User: The target is an aromatic ring-opening dioxygenase from the Terrabacteria group.

Target sequence: MTISFNHTIVAAKNKQESASFFTTLFGLPDAVPAGHFLAVALENGVSLDFAEPPIEFQPQHYAFLVGEDDFDRIYGLIVEWGLDHWADPRQTLPGTINTNDGGRGVYFLDPSGHYLEIITRPYGSGR

Starting nanobody, numbered sequentially along the chain: EVQLVESGGGLVQPGGSLRLSCAASGFFFSVNAMSWVRQAPGKGLEWVADISGDGRYIYYVDSVKGRFTISRDNAKKSLYLQMNSLRAEDTAVYYCARTMRLRGDRRKFLHRGQGTLVTVSS

Backbone model:
Amino acid sequence: MTISFNHTIVAAKNKQESASFFTTLFGLPDAVPAGHFLAVALENGVSLDFAEPPIEFQPQHYAFLVGEDDFDRIYGLIVEWGLDHWADPRQTLPGTINTNDGGRGVYFLDPSGHYLEIITRPYGSGR
Amino acid sequence: EVQLVESGGGLVQPGGSLRLSCAASGFFFSVNAMSWVRQAPGKGLEWVADISGDGRYIYYVDSVKGRFTISRDNAKKSLYLQMNSLRAEDTAVYYCARTMRLRGDRRKFLHRGQGTLVTVSS
């Protein structure tokens, strides 16, 4: 028996915009309607289920472990699209990436104000 | 295709007010910082103001502080510049720009519109 993370709801101000941003930036298949959700499948089978809650929501942090080639492609789009991005979670090092844990990482925002992060190495995996 | 369409320019007397608008399409507006830049006759481009994608961080060039207000409406994909207490030196073509902030307070302007002319004259 294995416990696996299967899905989560991602709150959105506009779910079509948020889902399209994720699929376009990460190079994922188009979102699939699932009731009132728009479901975006990650490659490991986890689903991000975008919804428009009727109440105000707080920004959340979502971090994605990506391969080196995927980092190059996604960061290339971040720069090409002119997205504000930072090497650090407190937004004090704009326009750059970090090399924490012997890999690469960067923070940016989604259309709903969630703090997104891509990293090439898990936290604490390098010295 | 990215489109940025400025409007609201015109002729105004010194001390007057204008409100500039910019309609944006073809990109994820709410995730981009936006700027107003201007070009006075015979001069280079001058940065005027920035606003972050979520609207939390706003910056102005010193010459317009207290007179100009940048704002955005992400639901309408629109950027605004309220210009009060206008002076002759504010005469310029004003451009809306899709902007990326860089280290050291540098900026990269990725796209800009065709501009809207503001003339401040007696």

Advisor: All structures and binding effects here are computed rather than measured, reflecting how a structure prediction model judges the interface.

User: What does R98W do in the binder's CDR3?

Advisor: R98 lies against target W81 and hydrogen-bonds to its backbone. The mutation is predicted to destabilize the complex greatly, so the starting sequence remains the working design. No reliable pose emerges, but a bulky ring may fit poorly here.

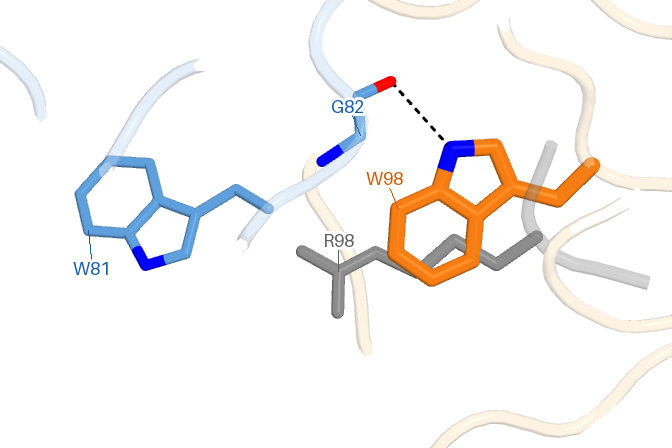
R98W near target W81 and G82, with the old side chain gray, the new one orange and target residues blue. Only one of the repeated predictions is pictured each time, with dashes for its possible hydrogen bonds; only those that persist from model to model count as bonds in the text.

User: And F28W, in CDR1?

Advisor: F28 rests against target E17, S20, F21 and W81. This design is predicted to bind far better and becomes the working design. W28 trades S20 for P111, probably because its larger ring spans the mostly nonpolar patch better. Binder S30 switches its hydrogen bond from target E17 to the P111 backbone, while the backbones of binder V31 and G53 gain bonds to target D84.

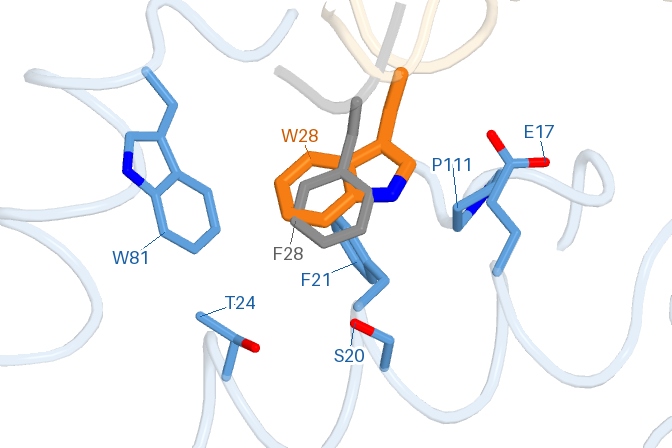
F28W among target E17, S20, F21, W81 and P111.

User: How does M100N in CDR3 fare?

Advisor: M100 contacts target V79, G82 and H85. Asparagine makes a much poorer predicted binder and is dropped. There is no dependable pose, though a short polar amide plausibly cannot replace methionine's nonpolar packing.

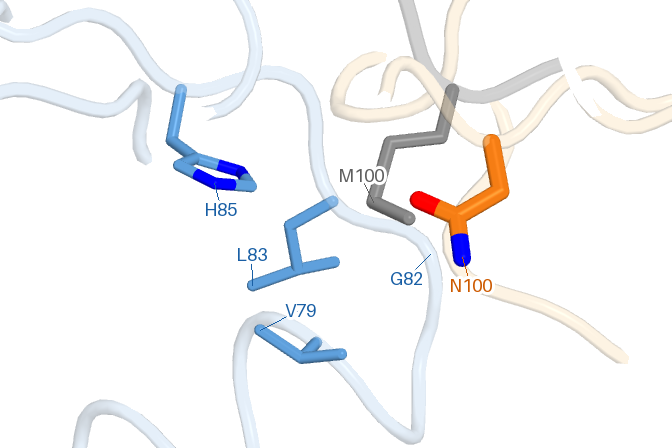
M100N beside target V79, G82, L83 and H85.

User: What about D54L in CDR2?

Advisor: D54 hydrogen-bonds to target Q91 and Y115 and sits against L109 and Y115. Leucine is expected to reduce affinity sharply, so D54 stays. L54 meets target G113 instead, and CDR1 loses its contacts with target P111 and its backbone bond to D84. Aspartate's hydrogen bonds may hold the whole binder in position.

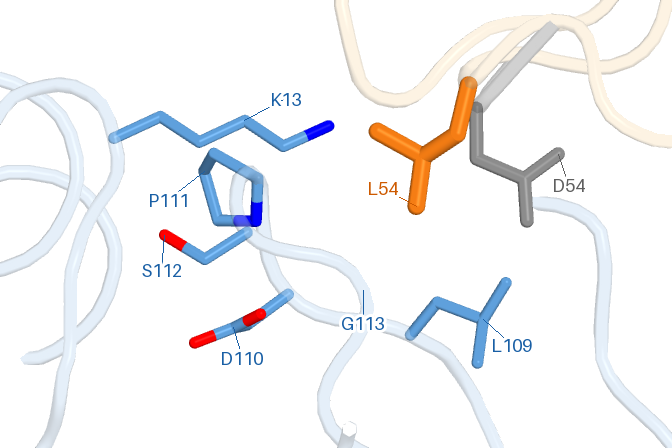
D54L near target L109, P111 and G113, with the old binder laid onto the new pose.

User: Does A33G in CDR1 matter?

Advisor: A33 presses against target D84. The design is far inferior by the score and is set aside. Glycine only grazes D84, and the same CDR1 links to P111 and D84 disappear. The methyl group probably helps seat the loop, which glycine may also loosen.

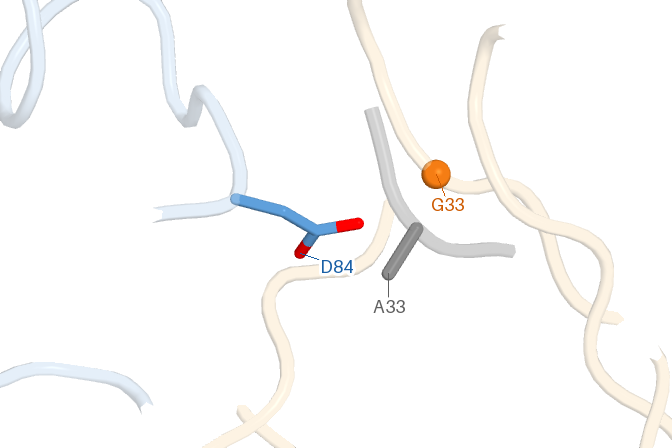
A33G next to target D84.

User: How does W28Y compare?

Advisor: W28 touches target E17, F21, W81 and P111. With tyrosine, the nanobody is predicted to bind much worse, so W28 remains. Y28 keeps only F21 and W81, binder D54 loses its hydrogen bonds, and binder K77 loses a salt bridge to target E17. The smaller ring apparently covers too little of the patch.

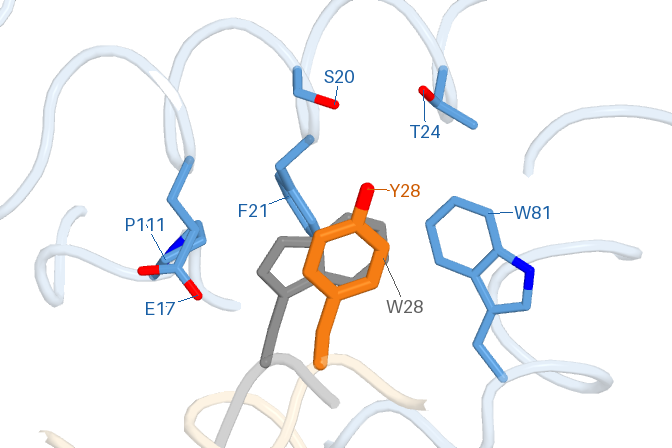
W28Y among target E17, F21, W81 and P111.

User: What happens with M100I?

Advisor: M100 lies along target V79, G82 and H85. Isoleucine is predicted to destabilize the complex severely and is not kept. No trustworthy pose results. Hydrophobicity alone seems insufficient, and methionine's flexible, unbranched shape may matter.

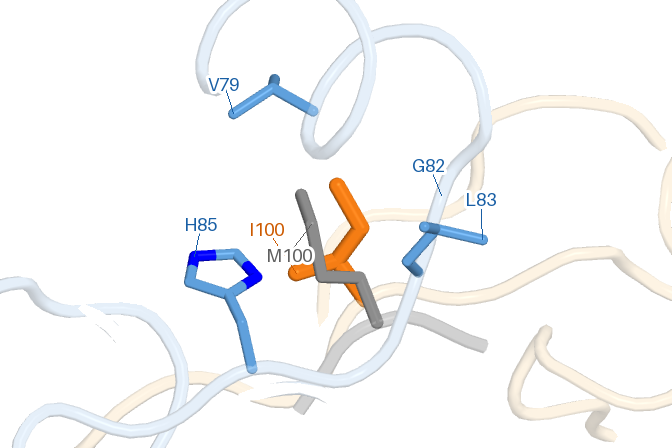
M100I beside target V79, G82, L83 and H85.

User: And W28L together with D54L?

Advisor: W28 covers the target patch around F21 and W81, while D54 bonds to target Q91 and Y115. The pair gives a far poorer predicted binder, and neither is retained. The model cannot place it reliably. D54L is already unfavorable alone, so the share due to W28L is unknown.

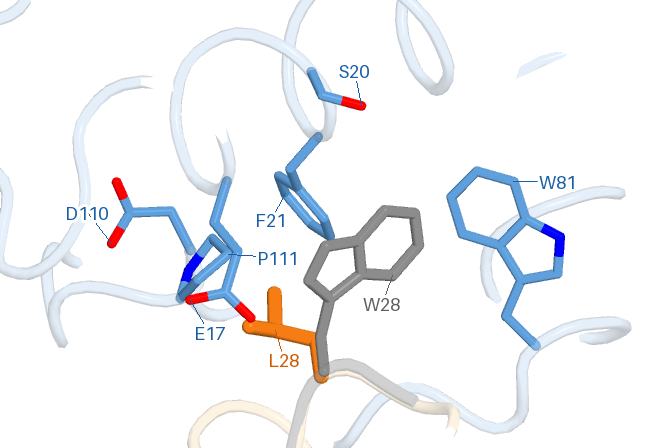
W28L near target F21, W81 and P111, with the variant laid onto the earlier design's pose.

User: What does S52L do in CDR2?

Advisor: S52 only brushes target D84 and Q91. Leucine is expected to reduce affinity greatly, so serine stays. L52 lightly touches target D84 and W86, while CDR1 loses its P111 contacts and backbone bond to D84. The extra bulk may nudge the binder out of place.

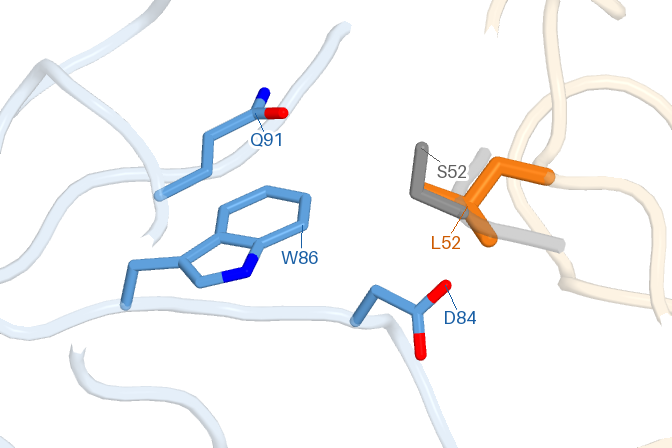
S52L near target D84, W86 and Q91.

User: How about R56F in CDR2 with R101K in CDR3?

Advisor: R56 skims target Y115. R101 forms a salt bridge with target D84, hydrogen-bonds to Q91 and the G95 backbone, and leans on P94. This design is predicted to bind far worse and is discarded. F56 finds no lasting contact, and K101 offers just a backbone bond to D84. Lysine may fail to reproduce arginine's bonding network, but neither mutation is tested alone.

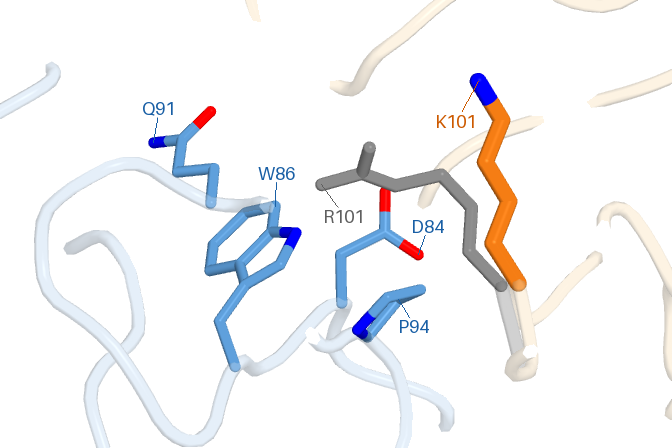
R101K among target D84, W86, Q91 and P94.

User: What about S52H plus L110M in CDR3?

Advisor: S52 has faint contact with target D84 and Q91, and binder L110 rests on target G82. By the score the pair is far inferior, leaving the working design unchanged. M110 still meets G82 and H52 grazes target D84 and W86, but CDR1 slips off P111. The resemblance to S52L suggests crowding at position 52, without excluding an effect of L110M.

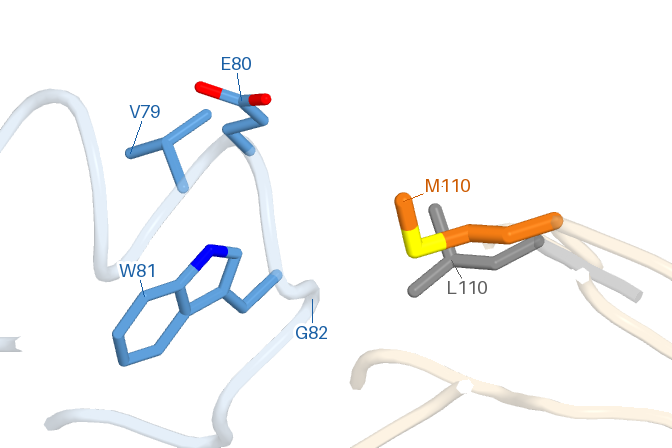
L110M beside target V79, E80, W81 and G82.

User: And R103K with D105G, both in CDR3?

Advisor: R103 makes a backbone-to-backbone hydrogen bond with target P94 and touches T96, while D105 has no consistent partner. Together the mutations are expected to enhance affinity, and both enter the working design. K103 keeps the P94 bond, and G105 makes no stable contact. The contacts do not explain the gain, and neither mutation can be credited separately.

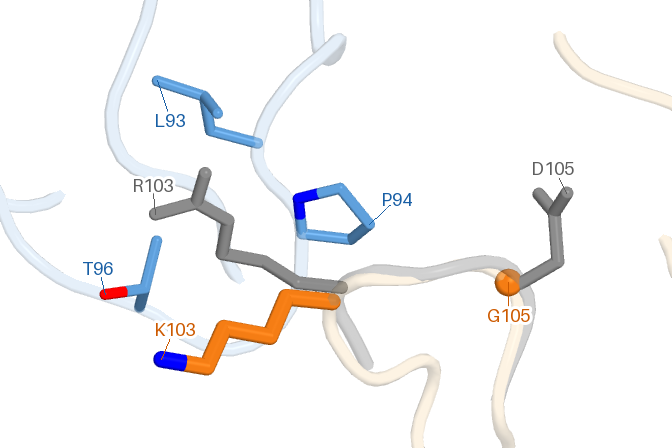
R103K and D105G with target L93, P94 and T96.

User: How does S30D in CDR1 turn out?

Advisor: S30 hydrogen-bonds to the backbone of target P111. Aspartate is predicted to destabilize the complex strongly and is rejected. The pose is uncertain, but a carboxylate cannot donate a hydrogen bond as serine does, and it may be repelled by target D110.

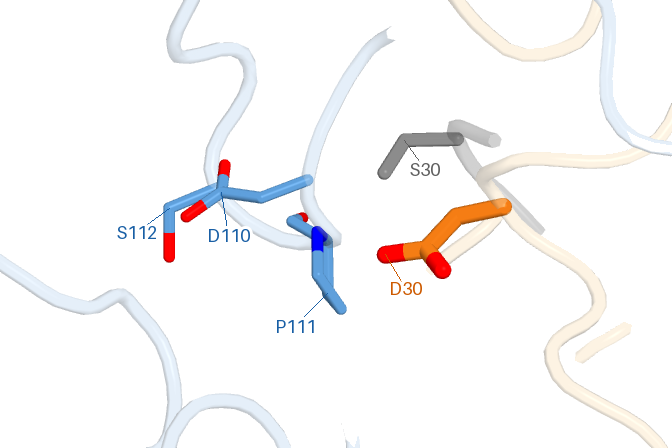
S30D near target D110, P111 and S112.

User: What comes of D54R with R101T?

Advisor: D54 bonds to target Q91 and Y115, and R101 engages target D84, Q91 and P94. The result is a much poorer predicted binder, so neither carries forward. R54 contacts target S112 and G113, close to the positive K13. T101 keeps P94 but has a backbone bond to D84 in place of the salt bridge. Repulsion and lost polar contacts could both contribute.

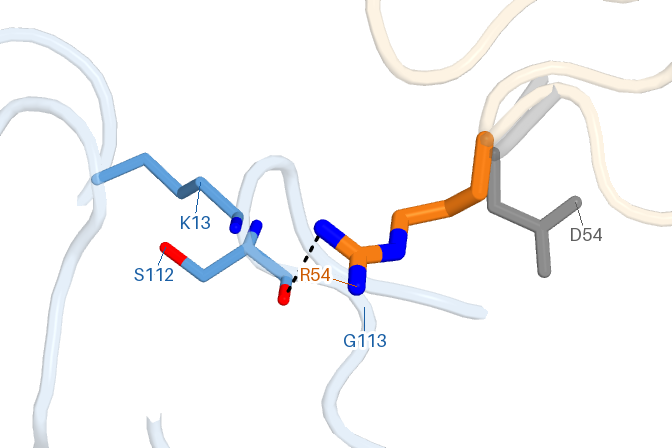
D54R near target K13, S112 and G113, with the old binder laid onto the new pose.

User: What does I58T do in CDR2?

Advisor: I58 has no persistent contact with the target. The design is superior by the score and becomes the working design. T58 has none either, so contacts leave the gain unexplained. A smaller, polar side chain might suit the binder's own surface.

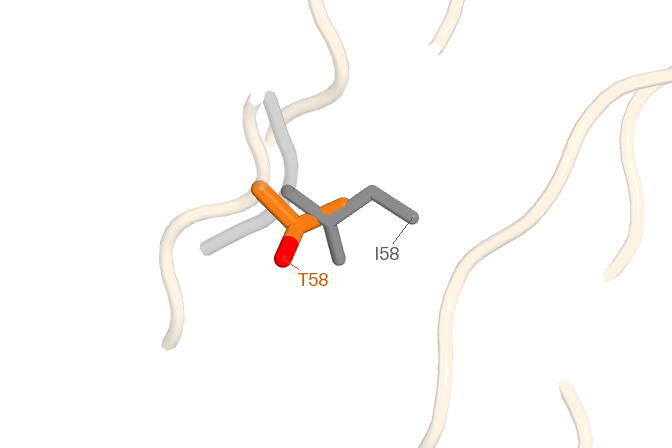
I58T, with no target residue close enough to be drawn.

User: How does M100N fare in this working design?

Advisor: M100 still touches target V79, G82 and H85. The mutant is predicted to bind worse, so methionine stays. N100 reaches only G82, and binder A33 loses its contact with target D84, which supports the idea that this site needs a longer nonpolar chain.

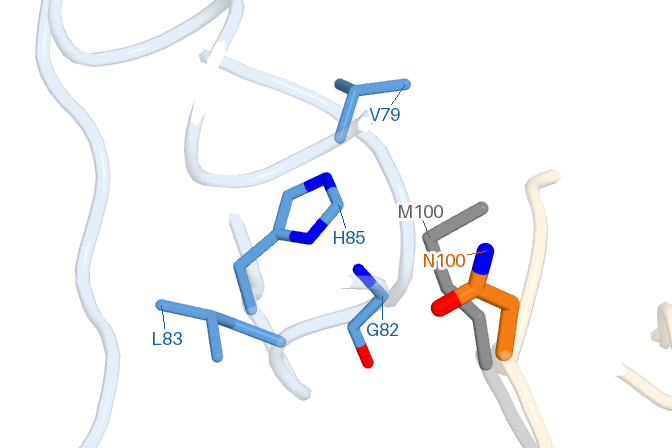
M100N with target V79, G82, L83 and H85.

User: And A33S?

Advisor: A33 sits against target D84. Serine is expected to reduce affinity substantially and is not adopted. S33 gains a hydrogen bond to D84, but the backbones of binder V31 and G53 lose theirs. The new bond seems to come at the cost of a better arrangement.

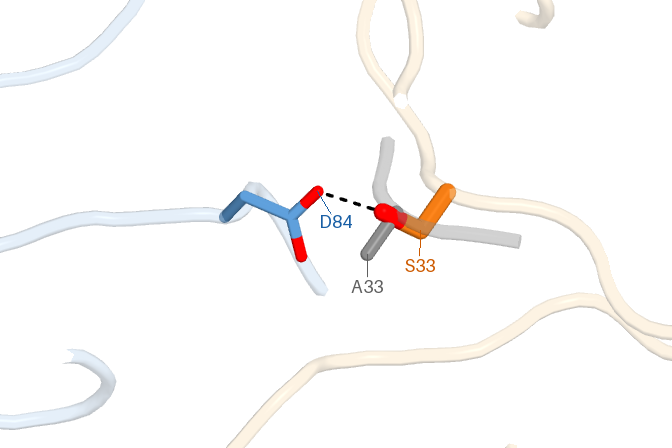
A33S next to target D84.

User: What about R98Y?

Advisor: R98 now only brushes target W81. Tyrosine is far inferior by the score, so the working design stands. Y98 also just grazes W81, while CDR1 loses its P111 contacts and backbone bond to D84. As with tryptophan, the ring may disturb the binder's loops, since local contacts explain little.

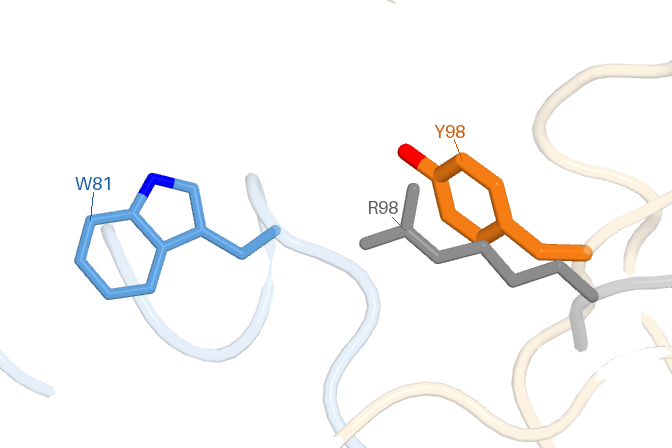
R98Y beside target W81.

User: Which design is best overall?

Advisor: The one carrying F28W, I58T, R103K and D105G. It is predicted to bind far better than the start, with a confidently modelled interface.

Final sequence: EVQLVESGGGLVQPGGSLRLSCAASGFWFSVNAMSWVRQAPGKGLEWVADISGDGRYTYYVDSVKGRFTISRDNAKKSLYLQMNSLRAEDTAVYYCARTMRLKGGRRKFLHRGQGTLVTVSS

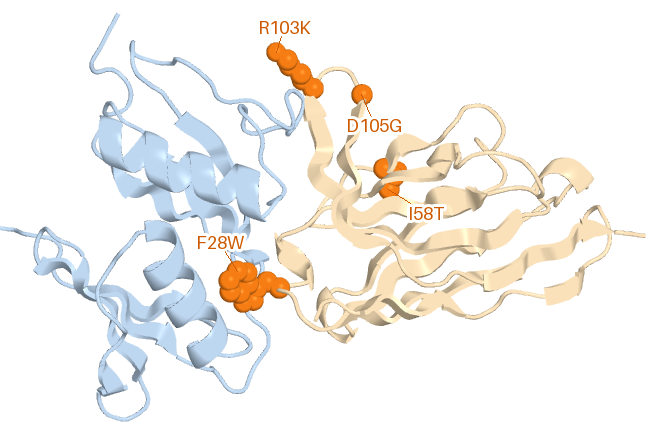
The final complex, with the target pale blue, the binder pale orange and side chains that differ from the start as orange spheres.

User: What does this target want from a binder?

Advisor: The predictions favor tryptophan at binder position 28, spanning target E17, F21, W81 and P111, alongside a hydrogen-bonding serine at 30. Alanine at 33 and serine at 52 appear to let the backbones of binder V31 and G53 reach target D84.

They also favor aspartate at 54 for target Q91 and Y115, and flexible, nonpolar methionine at 100 for V79, G82 and H85. Arginine at 101 supplies a salt bridge to target D84, though its importance is inferred only from paired mutations.

They disfavor smaller rings at 28, negative charge at 30, glycine or serine at 33, bulk at 52, loss of the aspartate at 54, aromatics at 98, and short polar or branched side chains at 100. Many poorer predicted binders lose CDR1's hold on target P111 and the D84 backbone, so that is the arrangement to preserve.